# Mutating a minibinder against ferrous iron transport protein A

The starting design was a 77-residue minibinder that lay edge to edge with a β-strand of ferrous iron transport protein A from Prosthecochloris. All structures and binding changes described here came from computer prediction rather than laboratory measurement.

Target: MKLLSTLCNGETGIISQFIPPHKPIQAYGKQARARHRLTAQRMRENGFTEGEKITMLQNEGAGPLVIRINTRQTVLVRSVAEQIVVQSPDKTGNRR

Starting design: SQRIKVIFEDPKTGDIVFMEITPISKDKNGKPLFRLRIDGFDDNDIKIYELELNEEEFKKKFPKEMKEVLKILKKLQ

In the binder's first strand, K5 and I7 made backbone hydrogen bonds to target V75, with I7 also pairing with V77. The I7 side chain sat among target F48, T74, L76 and V80. Binder D15, I16, F18, D39, F41 and I46 covered the target's helical face from R35 to N46, while the binder's second helix rested on target P64, V66, V75 and V77.

Mutations are given in binder numbering. Each mutant was made from and compared with the parent, the best design up to that point.

## 1. K5->I/I7->V

Predicted affinity was essentially unchanged. Isoleucine at position 5 shed an unfavorable approach to target R72, but also a hydrogen bond to N46. The shorter V7 no longer reached target F48 or T74. Both positions kept their backbone pairing, which may explain the tolerance. The parent was retained.

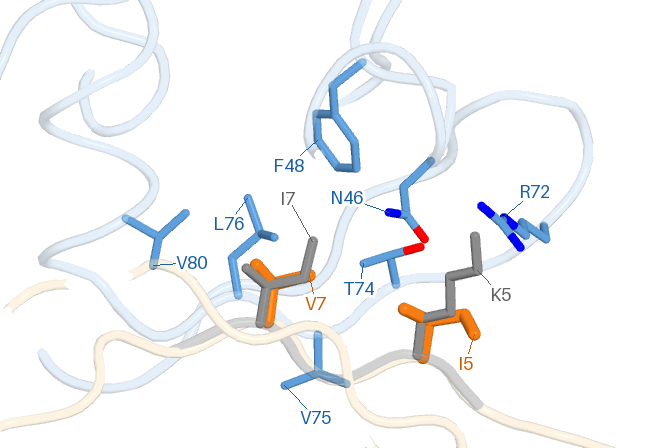
K5->I and I7->V near target F48, R72 and T74, with old side chains in gray, new ones in orange and target residues in blue. Here and below, any dashes link polar atoms that lie close in one sampled model; the description keeps to bonds found in a majority of the models.

## 2. E9->P/D39->E

This mutant was predicted to bind better and became the parent. On the first strand, P9 exchanged a hydrogen bond to target S79 for nonpolar contact with V77. On the third, E39 preserved a backbone hydrogen bond to target R42. Proline's rigidity may have steadied the pairing strand, although neither mutation was tested alone.

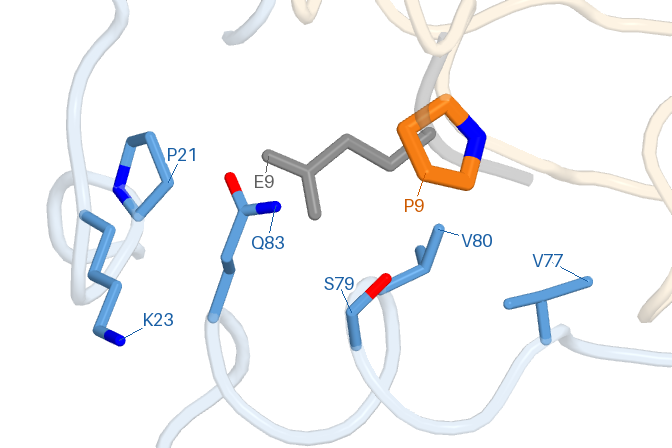
E9->P beside target V77, S79 and V80.

## 3. V6->I/F8->Q

Predicted affinity fell sharply, and the mutant was discarded. I6 met target V75 more fully than valine had, but binder V69 lost its contact there. Q8 still touched target V77. Replacing an aromatic ring with a polar amide probably suited this hydrophobic patch poorly, though the contacts hardly account for so large a drop.

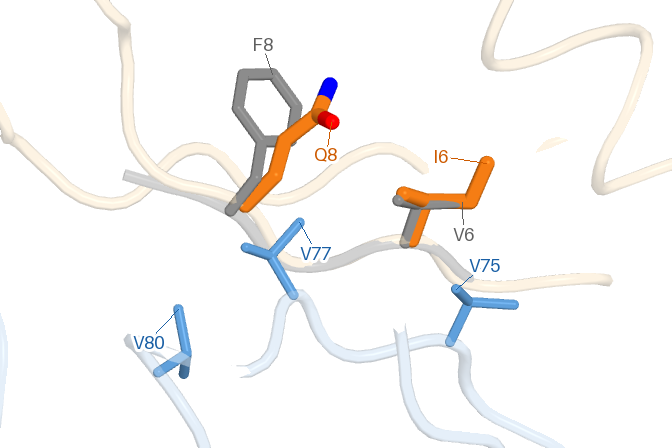
V6->I and F8->Q with target V75, V77 and V80.

## 4. E39->S/F41->D

Predicted affinity was lower, so the parent stayed. S39 lost the hydrogen bond to target R42. D41 formed a salt bridge with that arginine, but gave up phenylalanine's packing against target L38 and R42. An exposed charge pair, which competes with water, was apparently too little compensation.

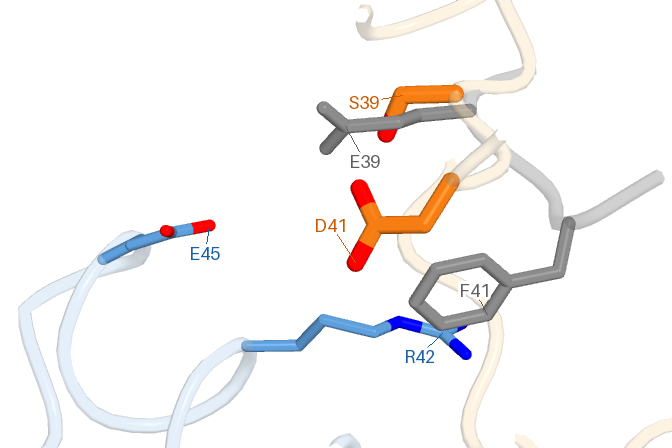
E39->S and F41->D near target R42 and E45, with the old binder laid onto the new pose.

## 5. P9->Y/E68->F

The pair was predicted to weaken binding and was dropped. Y9 left target V77 to lie against V80 and hydrogen-bond to Q83. In the second helix, F68 touched target V75 as well as P64, while binder V69 lost V75. The rings may have displaced useful packing rather than adding to it.

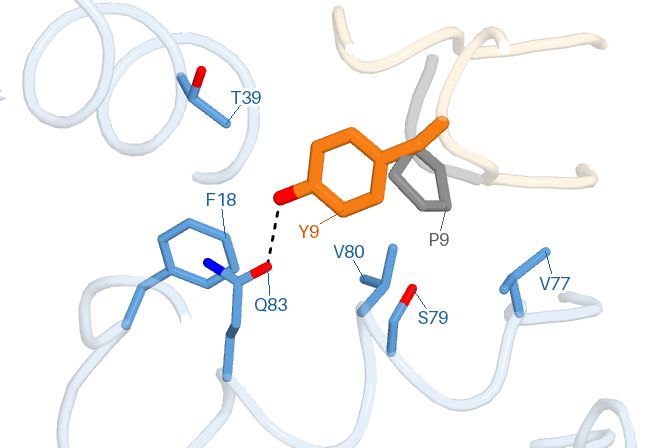
P9->Y among target V77, V80 and Q83.

## 6. K5->E/D15->Y

Predicted affinity held steady, and the parent was kept. E5 gained a salt bridge with target R72 and a hydrogen bond to T74. On the second strand, Y15 replaced a salt bridge to target R35 with packing against R35 and L38. A gain at one site could have offset a loss at the other.

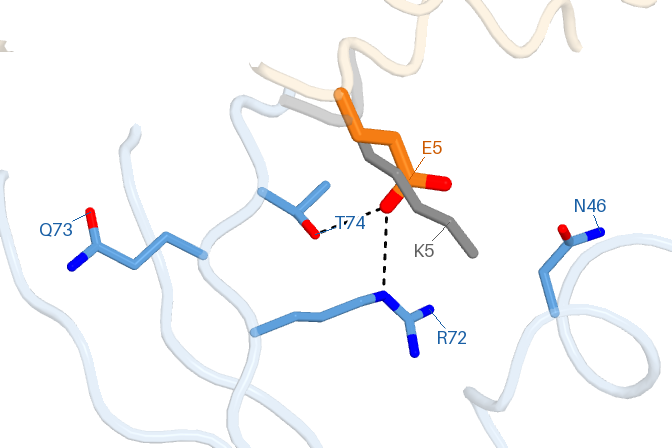
K5->E beside target R72 and T74.

## 7. D15->Q/E65->R/M66->L

Predicted affinity decreased, and none of these mutations was kept. Q15 hydrogen-bonded to target T39 and still touched R35, but lacked the charge for a salt bridge. Helix positions 65 and 66 had only grazed the target, and L66 made no stable contact. Because the previous mutant tolerated losing the same bridge, that loss is an incomplete explanation.

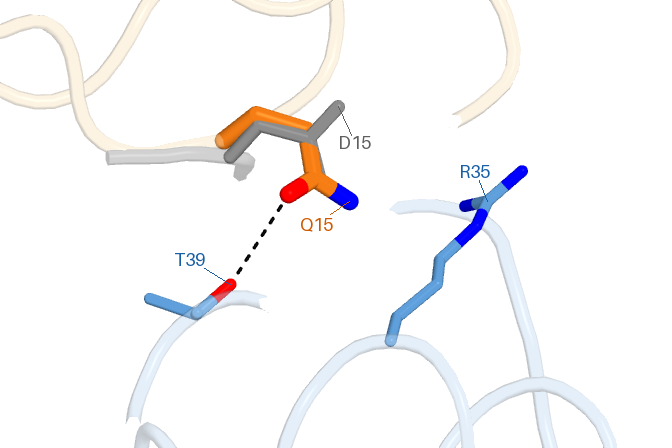
D15->Q with target R35 and T39.

## 8. K5->R/V6->A/E39->K

This mutant was predicted to bind worse and was set aside. R5 hydrogen-bonded to target T74 and the backbone of N46, but brought positive charge close to R72. A6 remained marginal to target V75, and K39 traded its bond to target R42 for one to N46. Charge repulsion and the lost R42 bond may both have contributed.

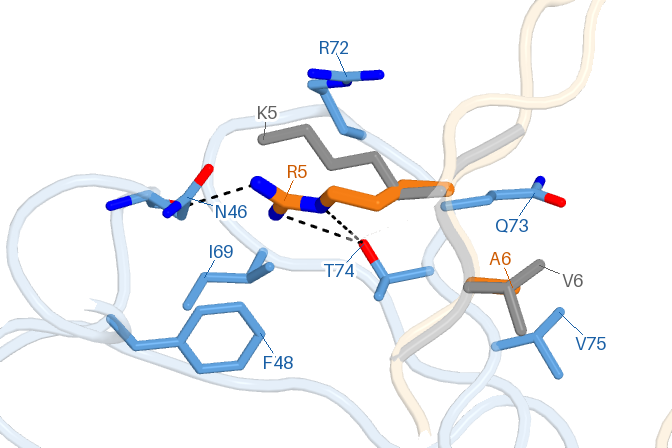
K5->R and V6->A near target N46, R72, T74 and V75.

## 9. K5->T/G14->F/F18->Y

Predicted affinity fell, leaving the parent in place. T5 kept lysine's contacts, Y18 still lay against target R42, M43 and N46, and F14 newly reached target K23 and I25. These contacts offer no clear cause. Possible costs were a partly buried hydroxyl at position 18 and the loss of glycine's backbone freedom at 14.

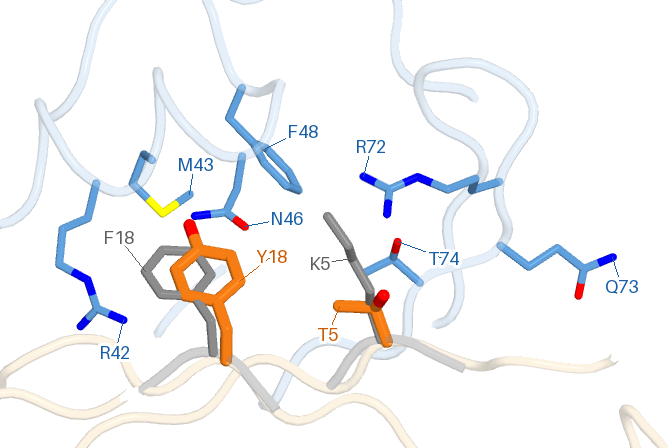
K5->T and F18->Y with target R42, M43, N46 and T74.

## 10. K5->L/M66->F/L73->F

The mutant had lower predicted affinity and was not pursued. L5 added contact with target R72, and binder E20 formed a salt bridge there. Neither phenylalanine engaged the target, and binder V69 lost target V75. The bulky rings may have shifted the second helix.

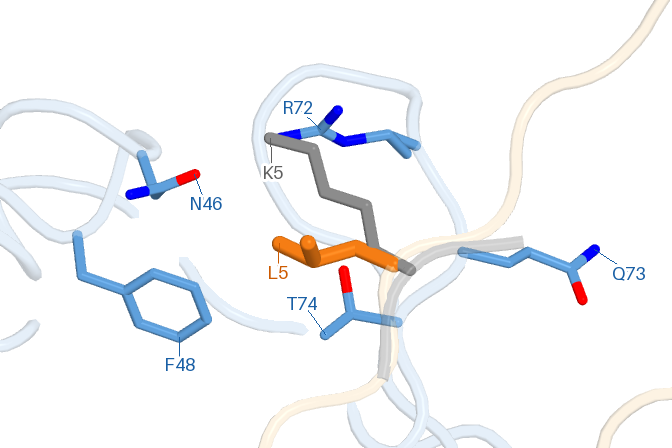
K5->L next to target R72 and T74.

## 11. I7->M/E68->Q

The mutant was predicted to bind about as well as the parent, which was retained. M7 kept all of isoleucine's contacts and extended to target M43, while Q68 rested on target P64 as glutamate had. Together with the earlier valine, this suggested that position 7 accepts aliphatic side chains of different lengths.

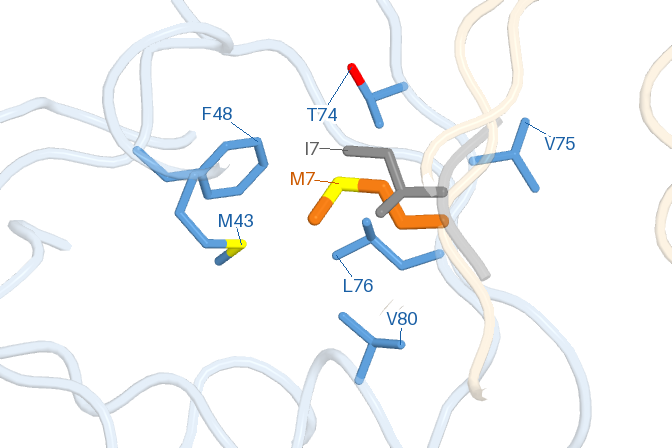
I7->M among target M43, F48, L76 and V80.

## 12. K5->G/F41->L

Predicted affinity rose, and this became the parent. G5 gave up side-chain contact with target T74 but paired its backbone with Q73 as well as V75. L41 preserved the packing against target L38 and R42. Removing lysine may have let the strands close together. Binder E20 also bridged to target R72, although it had done so in mutants 8 and 10 without a net predicted gain.

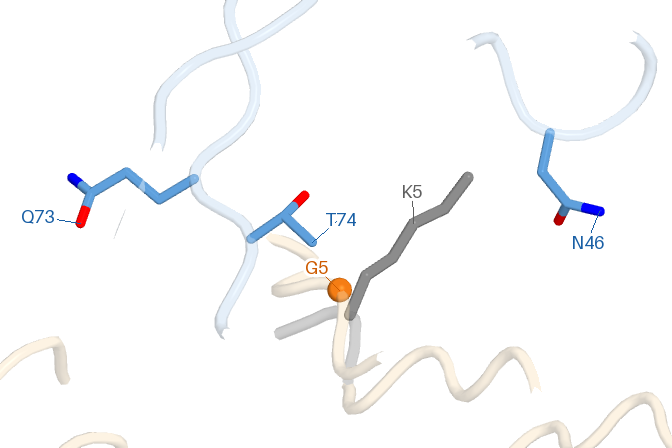
K5->G alongside target N46, Q73 and T74.

## 13. F8->Y/E20->D/E39->R

These mutations were predicted to weaken binding and were rejected. Y8 still met target V77, and D20 kept the salt bridge to target R72. R39 gained a hydrogen bond to target N46 and retained the backbone bond to R42, but lost the salt bridge that E39 made with R42 in this parent. Binder I46 also left that arginine, so looser coverage of R42 is one possible cause.

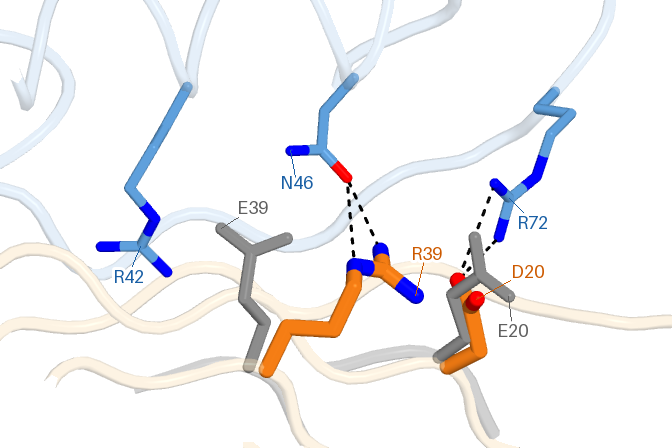
E20->D and E39->R with target R42, N46 and R72.

## 14. R3->N/L41->H/L76->M

Predicted affinity decreased, so the parent stood. N3 removed a like-charge approach to target R72, and M76 lost the faint contacts that leucine had made from the second helix. H41 stayed on target R42 but no longer reached L38. As with aspartate, a polar residue here seemed a poor substitute for a hydrophobic one.

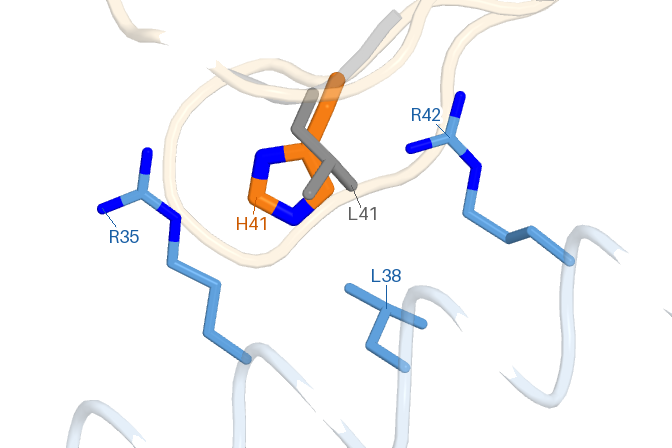
L41->H near target R35, L38 and R42.

## 15. T22->E/D43->N/L73->V

Predicted affinity was higher, and all three mutations were carried forward. Positions 22 and 43 had no stable target contact before or after, and V73, like leucine, only brushed target V75. Elsewhere, binder I4 and L76 settled against target Q73, and binder T13 made a backbone hydrogen bond to target R35. The benefit was probably indirect, through a small change in how the binder sat.

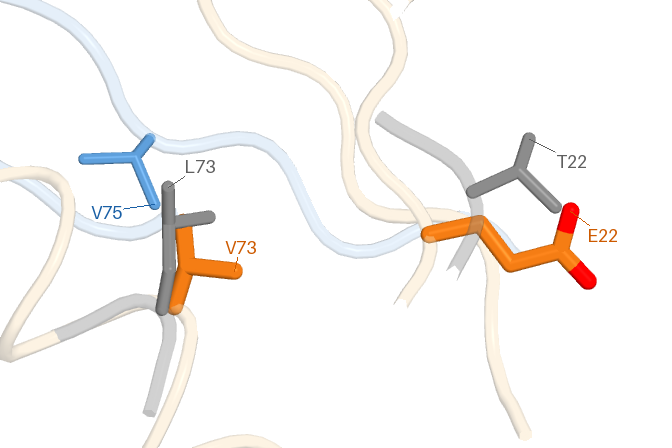
T22->E and L73->V, shown with target V75.

## 16. E39->K/G40->Q

Predicted affinity showed no real change, and the parent was kept. K39 lost the salt bridge to target R42 but retained the backbone hydrogen bond there and the bond to N46. Q40 remained peripheral. Unlike in mutant 8, lysine preserved the R42 backbone bond, suggesting that the salt bridge itself was dispensable.

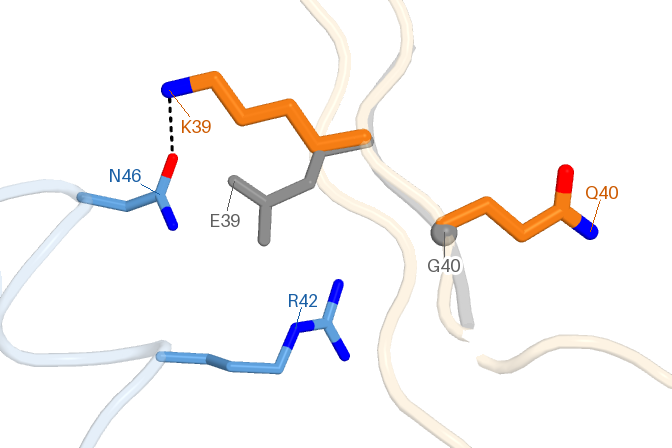
E39->K and G40->Q beside target R42 and N46.

## 17. I16->Q/L41->K

This mutant was predicted to bind worse and was discarded. Q16 kept its backbone bond to target R42, added contact with T39 and V80, and hydrogen-bonded to Q83. K41 still touched target L38 but lost R42, plausibly through charge repulsion. Both mutations replaced hydrophobic side chains, and the new contacts apparently did not make up for this.

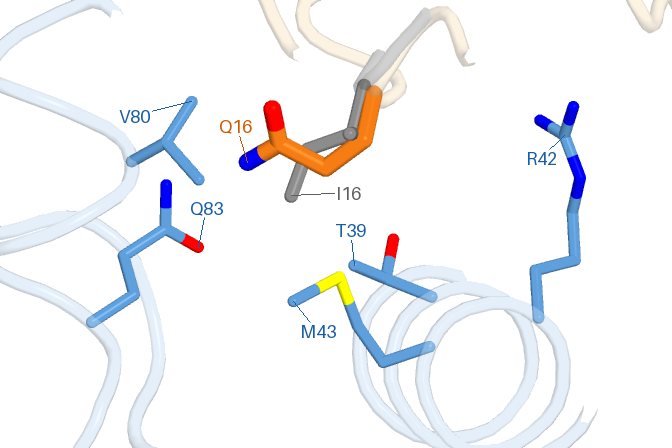
I16->Q among target T39, R42, V80 and Q83.

## Final design and what the target favors

The best design was mutant 15, carrying K5->G/E9->P/T22->E/D39->E/F41->L/D43->N/L73->V. Its predicted affinity was far higher than the starting design's, and its interface was modelled with confidence.

Final design: SQRIGVIFPDPKTGDIVFMEIEPISKDKNGKPLFRLRIEGLDNNDIKIYELELNEEEFKKKFPKEMKEVLKIVKKLQ

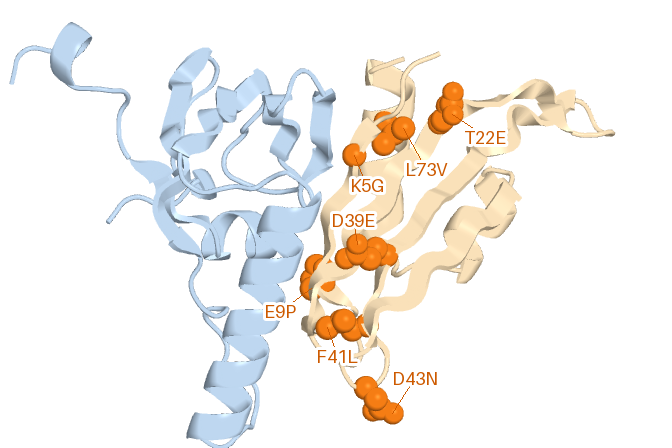
The final complex, with the target in pale blue, the binder in pale orange and side chains that differ from the start as orange spheres.

The predictions favored a binder strand paired with target Q73, V75 and V77. Glycine at binder position 5 and proline at 9 belonged to the best design, though both arrived with other mutations. Position 7 suited an aliphatic side chain facing target F48, L76 and V80. F8 was best left on target V77, and V69 and I72 supplied hydrophobic cover for target P64 and V75.

On the target's helical face, the predictions favored F18 against target R42, M43 and N46, and a hydrophobic residue at position 41 spanning target L38 and R42. Position 39 fared best when it kept its backbone bond to R42, although that bond alone was no guarantee. Acidic residues at 15, 39 and 20 complemented target R35, R42 and R72 respectively, but the first two salt bridges appeared replaceable.

Changes to avoid, judging from these combined mutants, were polar or charged residues at 41, glutamine at 8 or 16, and added aromatic bulk in the second helix. New hydrogen bonds and salt bridges seldom raised predicted affinity, especially when hydrophobic packing was given up to make them.